A lysine on a helix marks this site on the target, an archaeal HicA family toxin of a type II toxin-antitoxin system. Its side chain offers both a charged tip and a hydrocarbon stem, and the site extends from its helix across neighbouring strands to a polar loop. The binder is a nanobody (VHH). Every structure and binding outcome here is a computational prediction, not a measurement.

Target sequence: MRVYLKTNLKMNRRNLKAIKVVKALEKMGCILVRQTDHGVIVENPKNKKSTNVPTHRDILAVWIYNNIIRQLEIDKEELEQYL

Starting nanobody: QLQLVESGGGLVQAGGSMRLSCAASGFISDYDMGWHRQAPGKQRELVAKILLSLKDYDDSVKGRFTISRDNTKNTVYLQMNSLKVEDTAVYYCAAERTVGGVKRTYWGQGTQVTVSS

Structure prediction before any mutation:
């Protein structure tokens, strides 16, 4: 809970652009699998978990951003080093 | 407003190679960049797209065409190998992104590629 609250405040100040989130995921080692009409499918190669980043949107809602992190099982602070 | 200028088209014999360039007036790193083509009497069709490291190709060109980008030069390329007469078309560069919830696509004016047998 505390981590999510802190991250929410930080992300509001940064504008969570969907394409920047995809770039950050790739920089931390995630794999871009496929582009679809609904966004880009991204996979964490360490656990083979995947999720969609809705790149048809300009700005990601904070709850979508947090769901991407949860579904991929990645470290939020590490990801945010690349934002 | 992003402007795109294609170059590198021309006449080439079947089996030959050609490289198209698309110079952009601004940063392209955030754009879904693509090449489309339109043959006489046909609808414009997607040939290849590139978004970050992700590349996608129409089945008719897989293994023969390669899309790439150089973000430091704001340029996208289409390397076309093993050209066929059916590749004859006007080739258009496209840049697409969403800003403020609105999807925008910018197009170049096109470059003619003619493949002779």
């Amino acid at each position: 809970m505390r981590v999510y609250l802190k991250t929410n405040l930080k992300m509001n100040r940064r504008n969570l652009k969907a394409i920047k989130v995809v770039k950050a995921l790739e920089k931390m080692g995630c794999i871009l699998v496929r582009q679809t009409d609904h966004g880009v499918i991204v996979e964490n190669p360490k656990n083979k978990k995947s999720t969609n980043v809705p790149t048809h949107r300009d700005i990601l809602a904070v709850w979508i951003y947090n769901n991407i992190i949860r579904q991929l099982e990645i470290d939020k602070e590490e990801l945010e080093q690349y934002l | 407003q992003l402007q795109l200028v294609e170059s590198g088209g021309g006449l080439v014999q079947a089996g030959g190679s050609m490289r198209l360039s698309c110079a952009a007036s601004g940063f392209i790193s955030d754009y879904d960049m693509g090449w489309h083509r339109q043959a006489p009497g046909k609808q414009r069709e997607l040939v290849a797209k590139i978004l970050l490291s992700l590349k996608d190709y129409d089945d008719s060109v897989k293994g023969r065409f390669t899309i790439s980008r150089d973000n430091t030069k704001n340029t996208v390329y289409l390397q076309m190998n093993s050209l066929k007469v059916e590749d004859t078309a006007v080739y258009y560069c496209a840049a697409e992104r969403t800003v403020g919830g609105v999807k925008r696509t910018y197009w170049g004016q096109g470059t003619q590629v003619t493949v002779s047998s």

Numbering is sequential along each chain, with no antibody scheme. The lysine is target K23, which shares the helical part of the site with I19, V22 and E26. The target's strands supply L32 to Q35 and V40, and its loop runs from T55 to I59. At the start, the binder's CDR1 and CDR2 meet the helix and strands, while CDR3 reaches the loop. Each trial makes one substitution in the best design so far, and only substitutions that rank better are carried forward.

## Trial 1: L52S

L52S, in CDR2, ranks worse than the starting design. The leucine rests against target I19, V22, K23 and L32, a largely nonpolar patch where helix meets strand. With serine, the nanobody cannot be placed reliably on the target. A small polar side chain probably leaves too much of this patch uncovered.

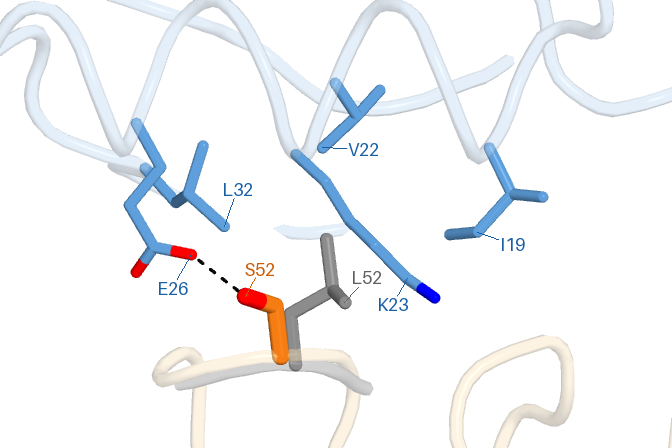
L52S beside target I19, V22, K23, E26 and L32, with the old side chain gray, the new one orange and target residues blue. Each close-up shows one of several predicted models, with close polar atoms joined by dashes; the text follows the consensus of the predictions, so the two can differ.

## Trial 2: S29R

S29R, in CDR1, brings a predicted loss. The serine hydrogen-bonds to target K23, whereas the arginine variant has no dependable modelled arrangement. A plausible reason is that arginine cannot accept the lysine's hydrogen bond and puts a second positive charge beside it.

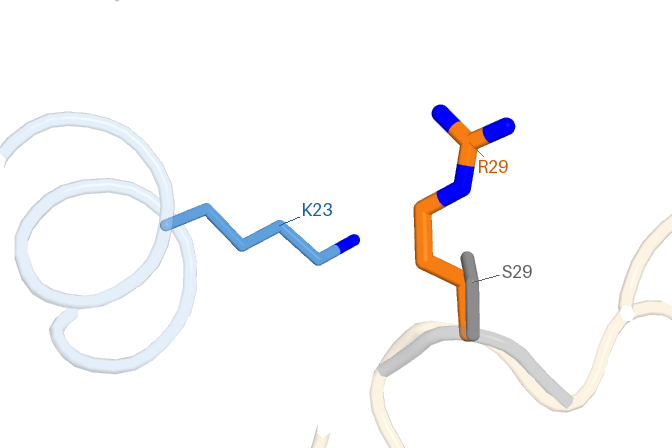
S29R near target K23, with the variant laid onto the earlier design's pose.

## Trial 3: G100R

G100R, in CDR3, leaves the ranking about level and is not kept. Glycine and arginine both hydrogen-bond to target D58 through their backbone. Arginine could in principle pair with that aspartate, but no salt bridge appears, which may be why the added side chain makes little difference.

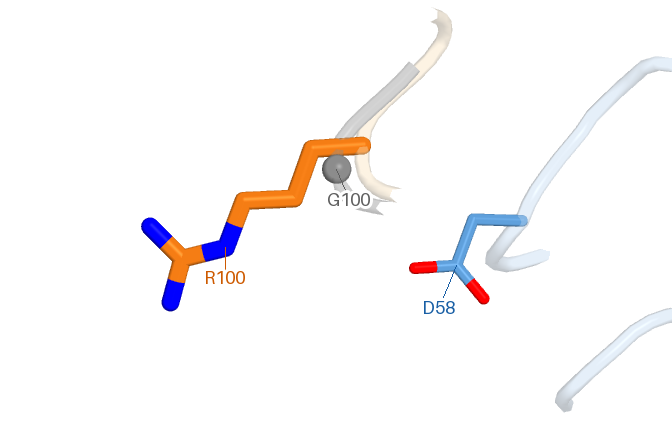
G100R next to target D58.

## Trial 4: L52Y

L52Y is inferior to the starting design by the score. The leucine's fit against target I19, V22, K23 and L32 gives way to an uncertain placement of the binder. Since serine also loses here, the patch seems to suit a medium-sized aliphatic group better than either a small polar one or a large ring.

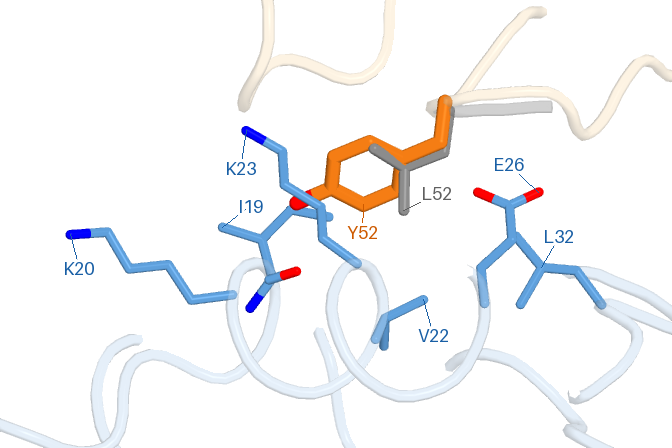
L52Y overlaid on the earlier pose, among target I19, K20, V22, K23, E26 and L32.

## Trial 5: D30Y

With D30Y in CDR1, the design ranks worse. The aspartate forms a salt bridge with target K23 and lies against target I19. Tyrosine has no negative charge to offer the lysine, a likely cause of the loss, although the variant's modelled position is too uncertain to show what the ring touches.

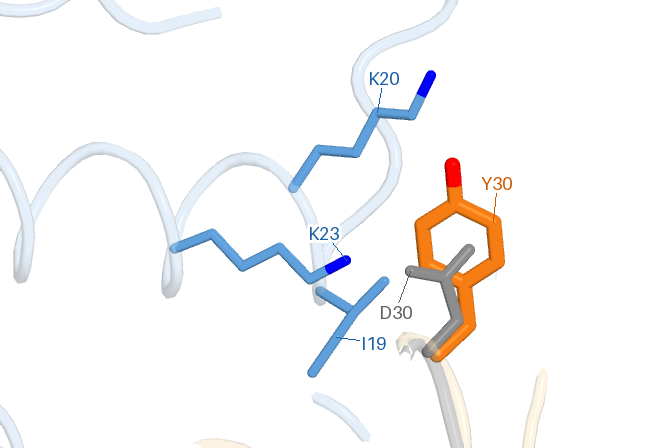
D30Y superimposed on the earlier pose, with target I19, K20 and K23.

## Trial 6: L54Y

A predicted loss follows L54Y in CDR2. The leucine lies across the target's strands, touching L32, R34, Q35 and V40, and no trustworthy complex emerges with tyrosine. Its longer, rigid side chain may not fit the space that leucine fills.

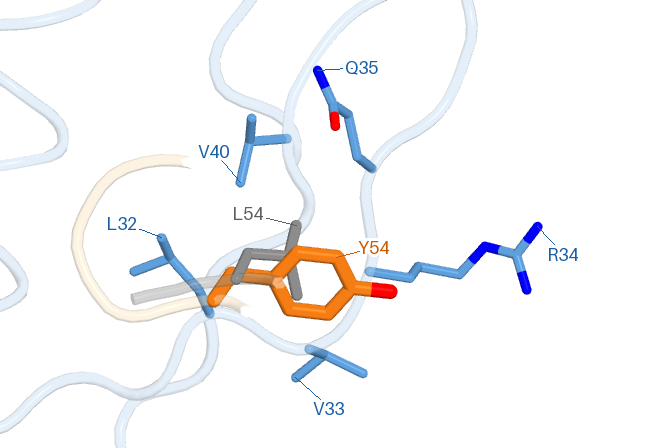
L54Y against target L32, V33, R34, Q35 and V40.

## Trial 7: D32T

D32T, in CDR1, ranks better and becomes part of the best design so far. Both aspartate and threonine hydrogen-bond to target Q35, and binder L54 gains a contact with target V33. The glutamine's neutral amide needs no charged partner, so threonine may supply the bond at a lower cost in shedding water.

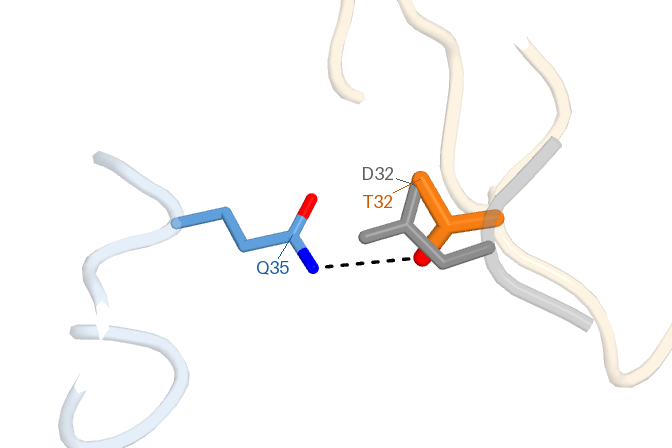
D32T beside target Q35.

## Trial 8: K49H

K49H, in CDR2, is inferior by the score to the design carrying D32T. The lysine only grazes target Q35, yet with histidine the binder's position becomes uncertain. So slight a contact does not explain the result.

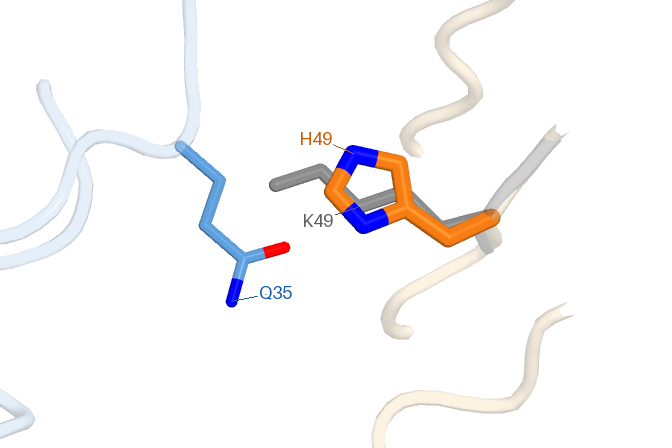
K49H near target Q35, with the variant placed on the earlier pose.

## Trial 9: D56N

D56N, in CDR2, ranks about the same, so the aspartate stays. It has no consistent contact with the target, and asparagine merely brushes target Q35. Exchanging an acid for an amide of similar shape seems to matter little at this edge of the interface.

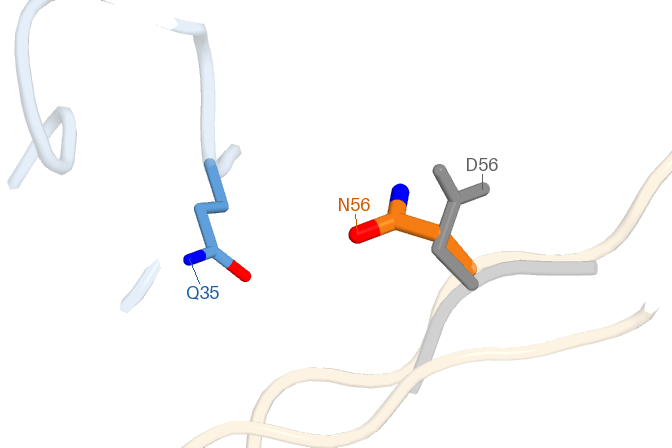
D56N with target Q35.

## Trial 10: L51V

L51V, in CDR2, produces a large predicted loss. The leucine spans target I19 on the helix and Q35 on a strand, while the valine variant finds no reliable placement. Valine is also nonpolar, but it is shorter and branches nearer the backbone. Reach and shape therefore appear to count here as well as hydrophobicity.

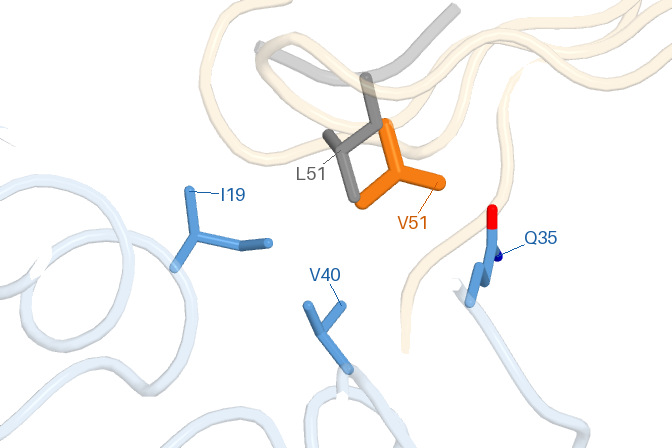
L51V among target I19, Q35 and V40.

## Trial 11: T98N

The ranking is essentially unchanged by T98N in CDR3, and the substitution is not carried forward. Threonine leans on target H56. Asparagine keeps that contact and adds a hydrogen bond to the backbone of target T55. Either small polar residue seems acceptable, and an extra modelled bond does not guarantee a gain.

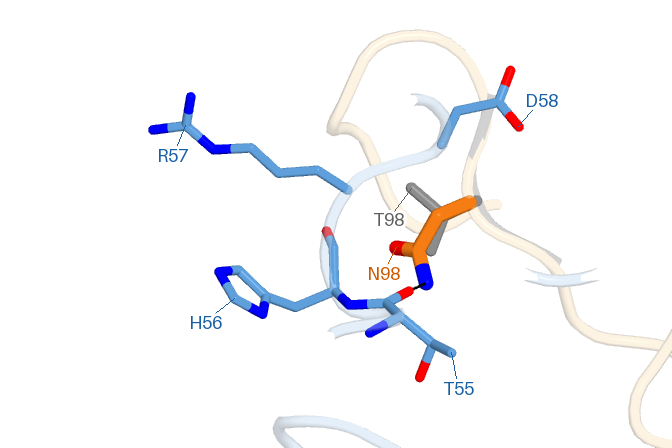
T98N alongside target T55, H56, R57 and D58.

## Trial 12: G101D

G101D, in CDR3, gives a predicted gain and joins D32T in the best design so far. Glycine makes only glancing contact with target H56 and D58, whereas aspartate hydrogen-bonds to the backbone of D58. Binder T98 also gains a bond to the backbone of target T55. A carboxylate is a good acceptor for a backbone NH, and the two bonds may together steady CDR3 against the target loop.

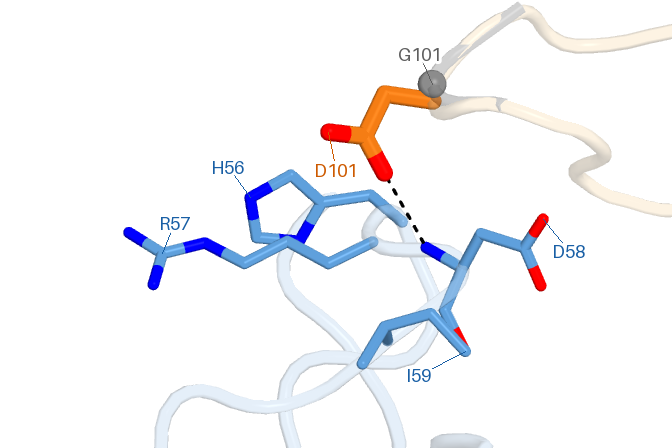
G101D beside target H56, R57, D58 and I59.

## Trial 13: D30A

D30A ranks far worse than the design carrying D32T+G101D. The aspartate touches target I19 and pairs with target K23, and with alanine there is no well-defined complex. Alanine is too small for crowding to be likely, so the missing salt bridge is the simplest explanation for both this result and that of D30Y.

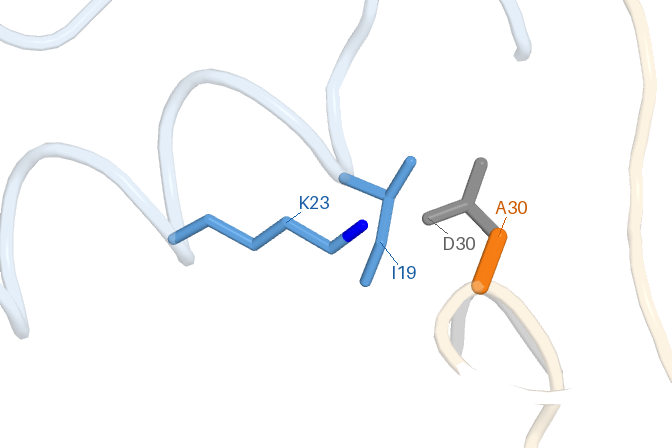
D30A laid onto the earlier pose, next to target I19 and K23.

## Trial 14: T98K

By the score, T98K is far inferior. Threonine now bonds to the backbone of target T55 and nestles against H56, R57 and D58. Lysine bonds to the backbone of target H56 instead and no longer touches R57. Binder G100 gains a backbone-to-backbone bond with target D58, but binder D101 loses its bond to that residue. Given that asparagine is tolerated, lysine's length, or its positive charge near target R57, may be what disturbs the fit.

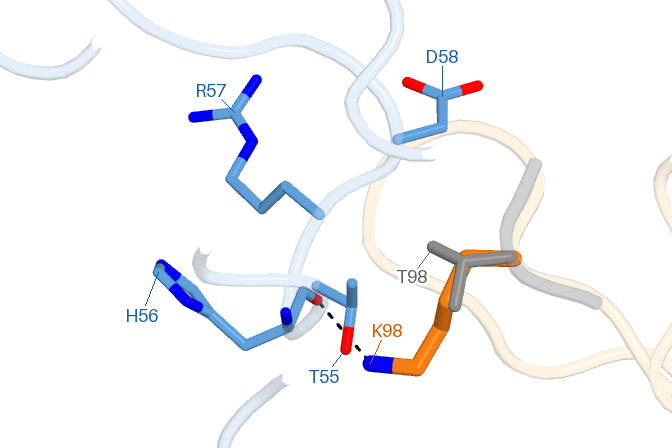
T98K against target T55, H56, R57 and D58.

## Trial 15: L54T

L54T leads to a large predicted loss. Threonine retains the leucine's contacts with target L32 and R34 but trades packing against Q35 for a hydrogen bond. Elsewhere, binder D30 loses contact with target I19, and binder T98 loses its bond to target T55. The shorter, more polar side chain may change how the whole nanobody sits, and the new bond does not appear to compensate.

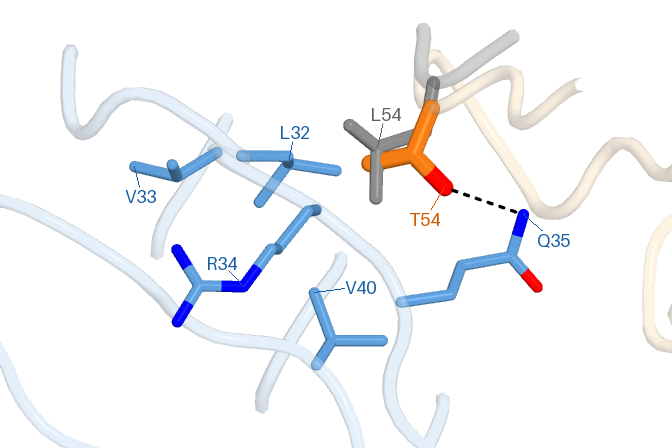
L54T with target L32, V33, R34, Q35 and V40.

## Trial 16: V99R

With V99R in CDR3, the design ranks far worse. Valine and arginine alike only skim target D58, but neighbouring binder T98 loses both its bond to the backbone of target T55 and its packing against D58. The harm thus looks indirect, perhaps through a change in the shape of CDR3.

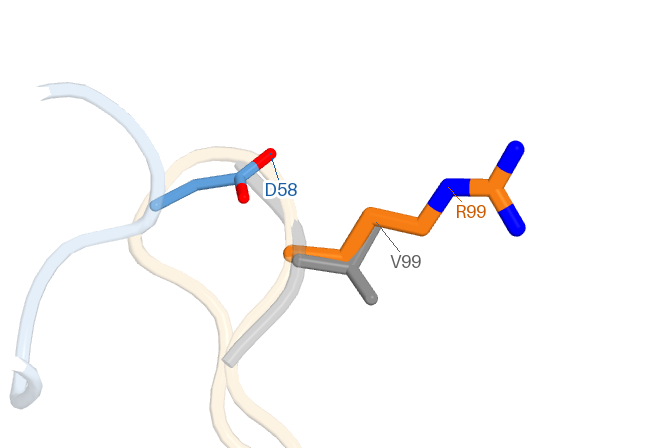
V99R near target D58.

## Trial 17: D30W

A large predicted loss comes with D30W. The aspartate's salt bridge to target K23 and contact with I19 give way to a complex that cannot be modelled with confidence. Tryptophan offers ample nonpolar surface but, like tyrosine and alanine, lacks the negative charge that this position seems to need.

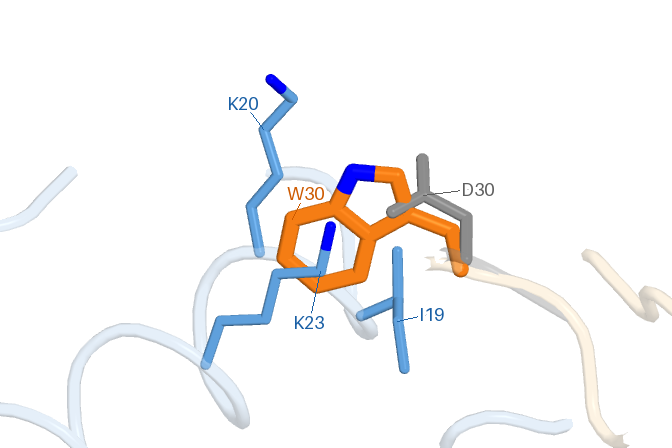
D30W overlaid on the earlier pose, beside target I19, K20 and K23.

## Trial 18: K49L

K49L is far inferior by the score. The lysine has only a marginal contact with target Q35, but leucine, like histidine, leaves the binder without a reliable position. The contacts again give no explanation. The lysine might support the nanobody's own binding surface, though that is conjecture.

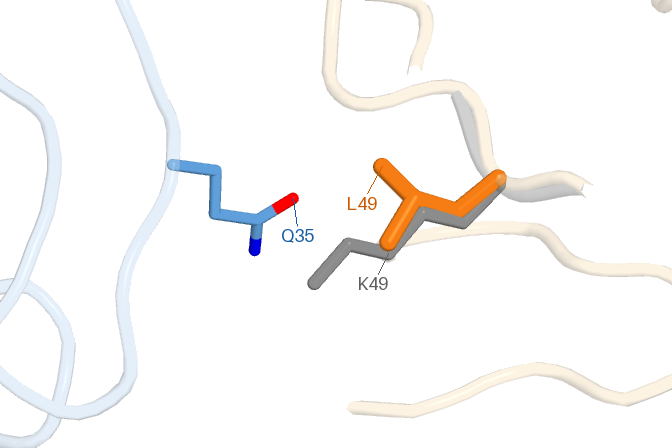
K49L superimposed on the earlier pose, with target Q35.

## Trial 19: D56T

D56T is superior by the score and is kept. Neither aspartate nor threonine touches the target consistently, so the contacts do not account for the gain. Removing the charge is unlikely to be the whole reason, because D56N ranks about level in an earlier background. Threonine's branched shape may influence CDR2 itself.

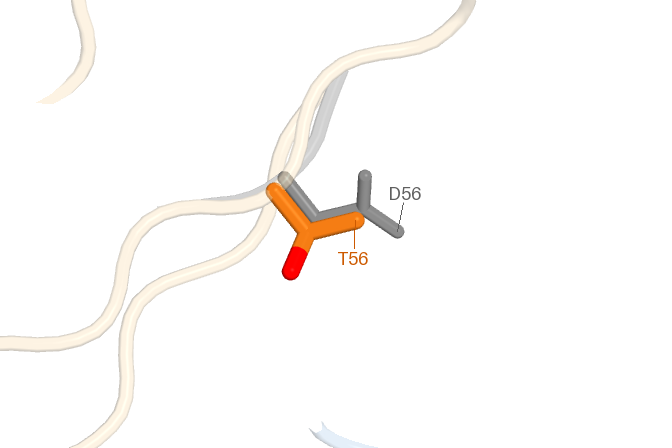
D56T, with no target residue close enough to be drawn.

## The best design

The best design overall carries D32T+D56T+G101D. It ranks far better than the starting nanobody, and its interface is predicted with confidence.

Final sequence: QLQLVESGGGLVQAGGSMRLSCAASGFISDYTMGWHRQAPGKQRELVAKILLSLKTYDDSVKGRFTISRDNTKNTVYLQMNSLKVEDTAVYYCAAERTVGDVKRTYWGQGTQVTVSS

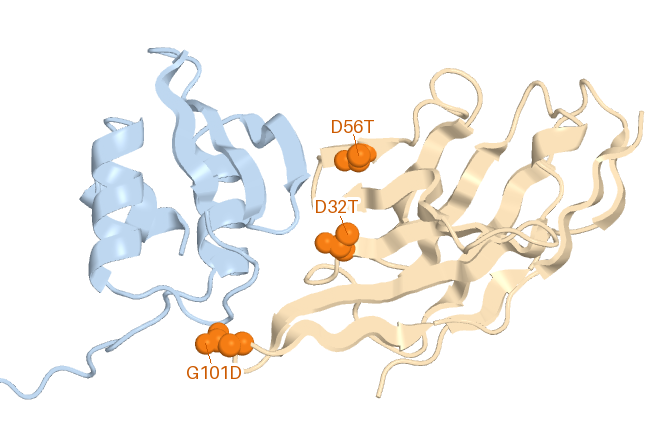
The whole final complex, with the target pale blue, the binder pale orange and the side chains that differ from the start as orange spheres.

## What this target wants from a binder

The predictions favor three CDR2 leucines at the heart of the interface. Binder L51 covers target I19 and Q35, binder L52 covers target V22, K23 and L32, and binder L54 lies along target L32 to Q35. Polar contacts surround them. An aspartate at binder position 30 pairs with target K23, and threonine is preferred to aspartate at binder position 32, facing target Q35. Binder S53 hydrogen-bonds to target E26, although no trial tests it.

At the target loop, the predictions favor short polar side chains that bond to the backbone: binder T98 to target T55, and binder D101 to target D58. Binder position 100 uses its own backbone and tolerates arginine. At the margins, binder K49 and T56 are preferred for reasons the contacts do not reveal.

For predicted binding, the changes to avoid in the binder are shorter, more polar or aromatic replacements for the leucines, an uncharged residue at position 30, histidine or leucine at 49, and long, positively charged side chains at 29, 98 or 99.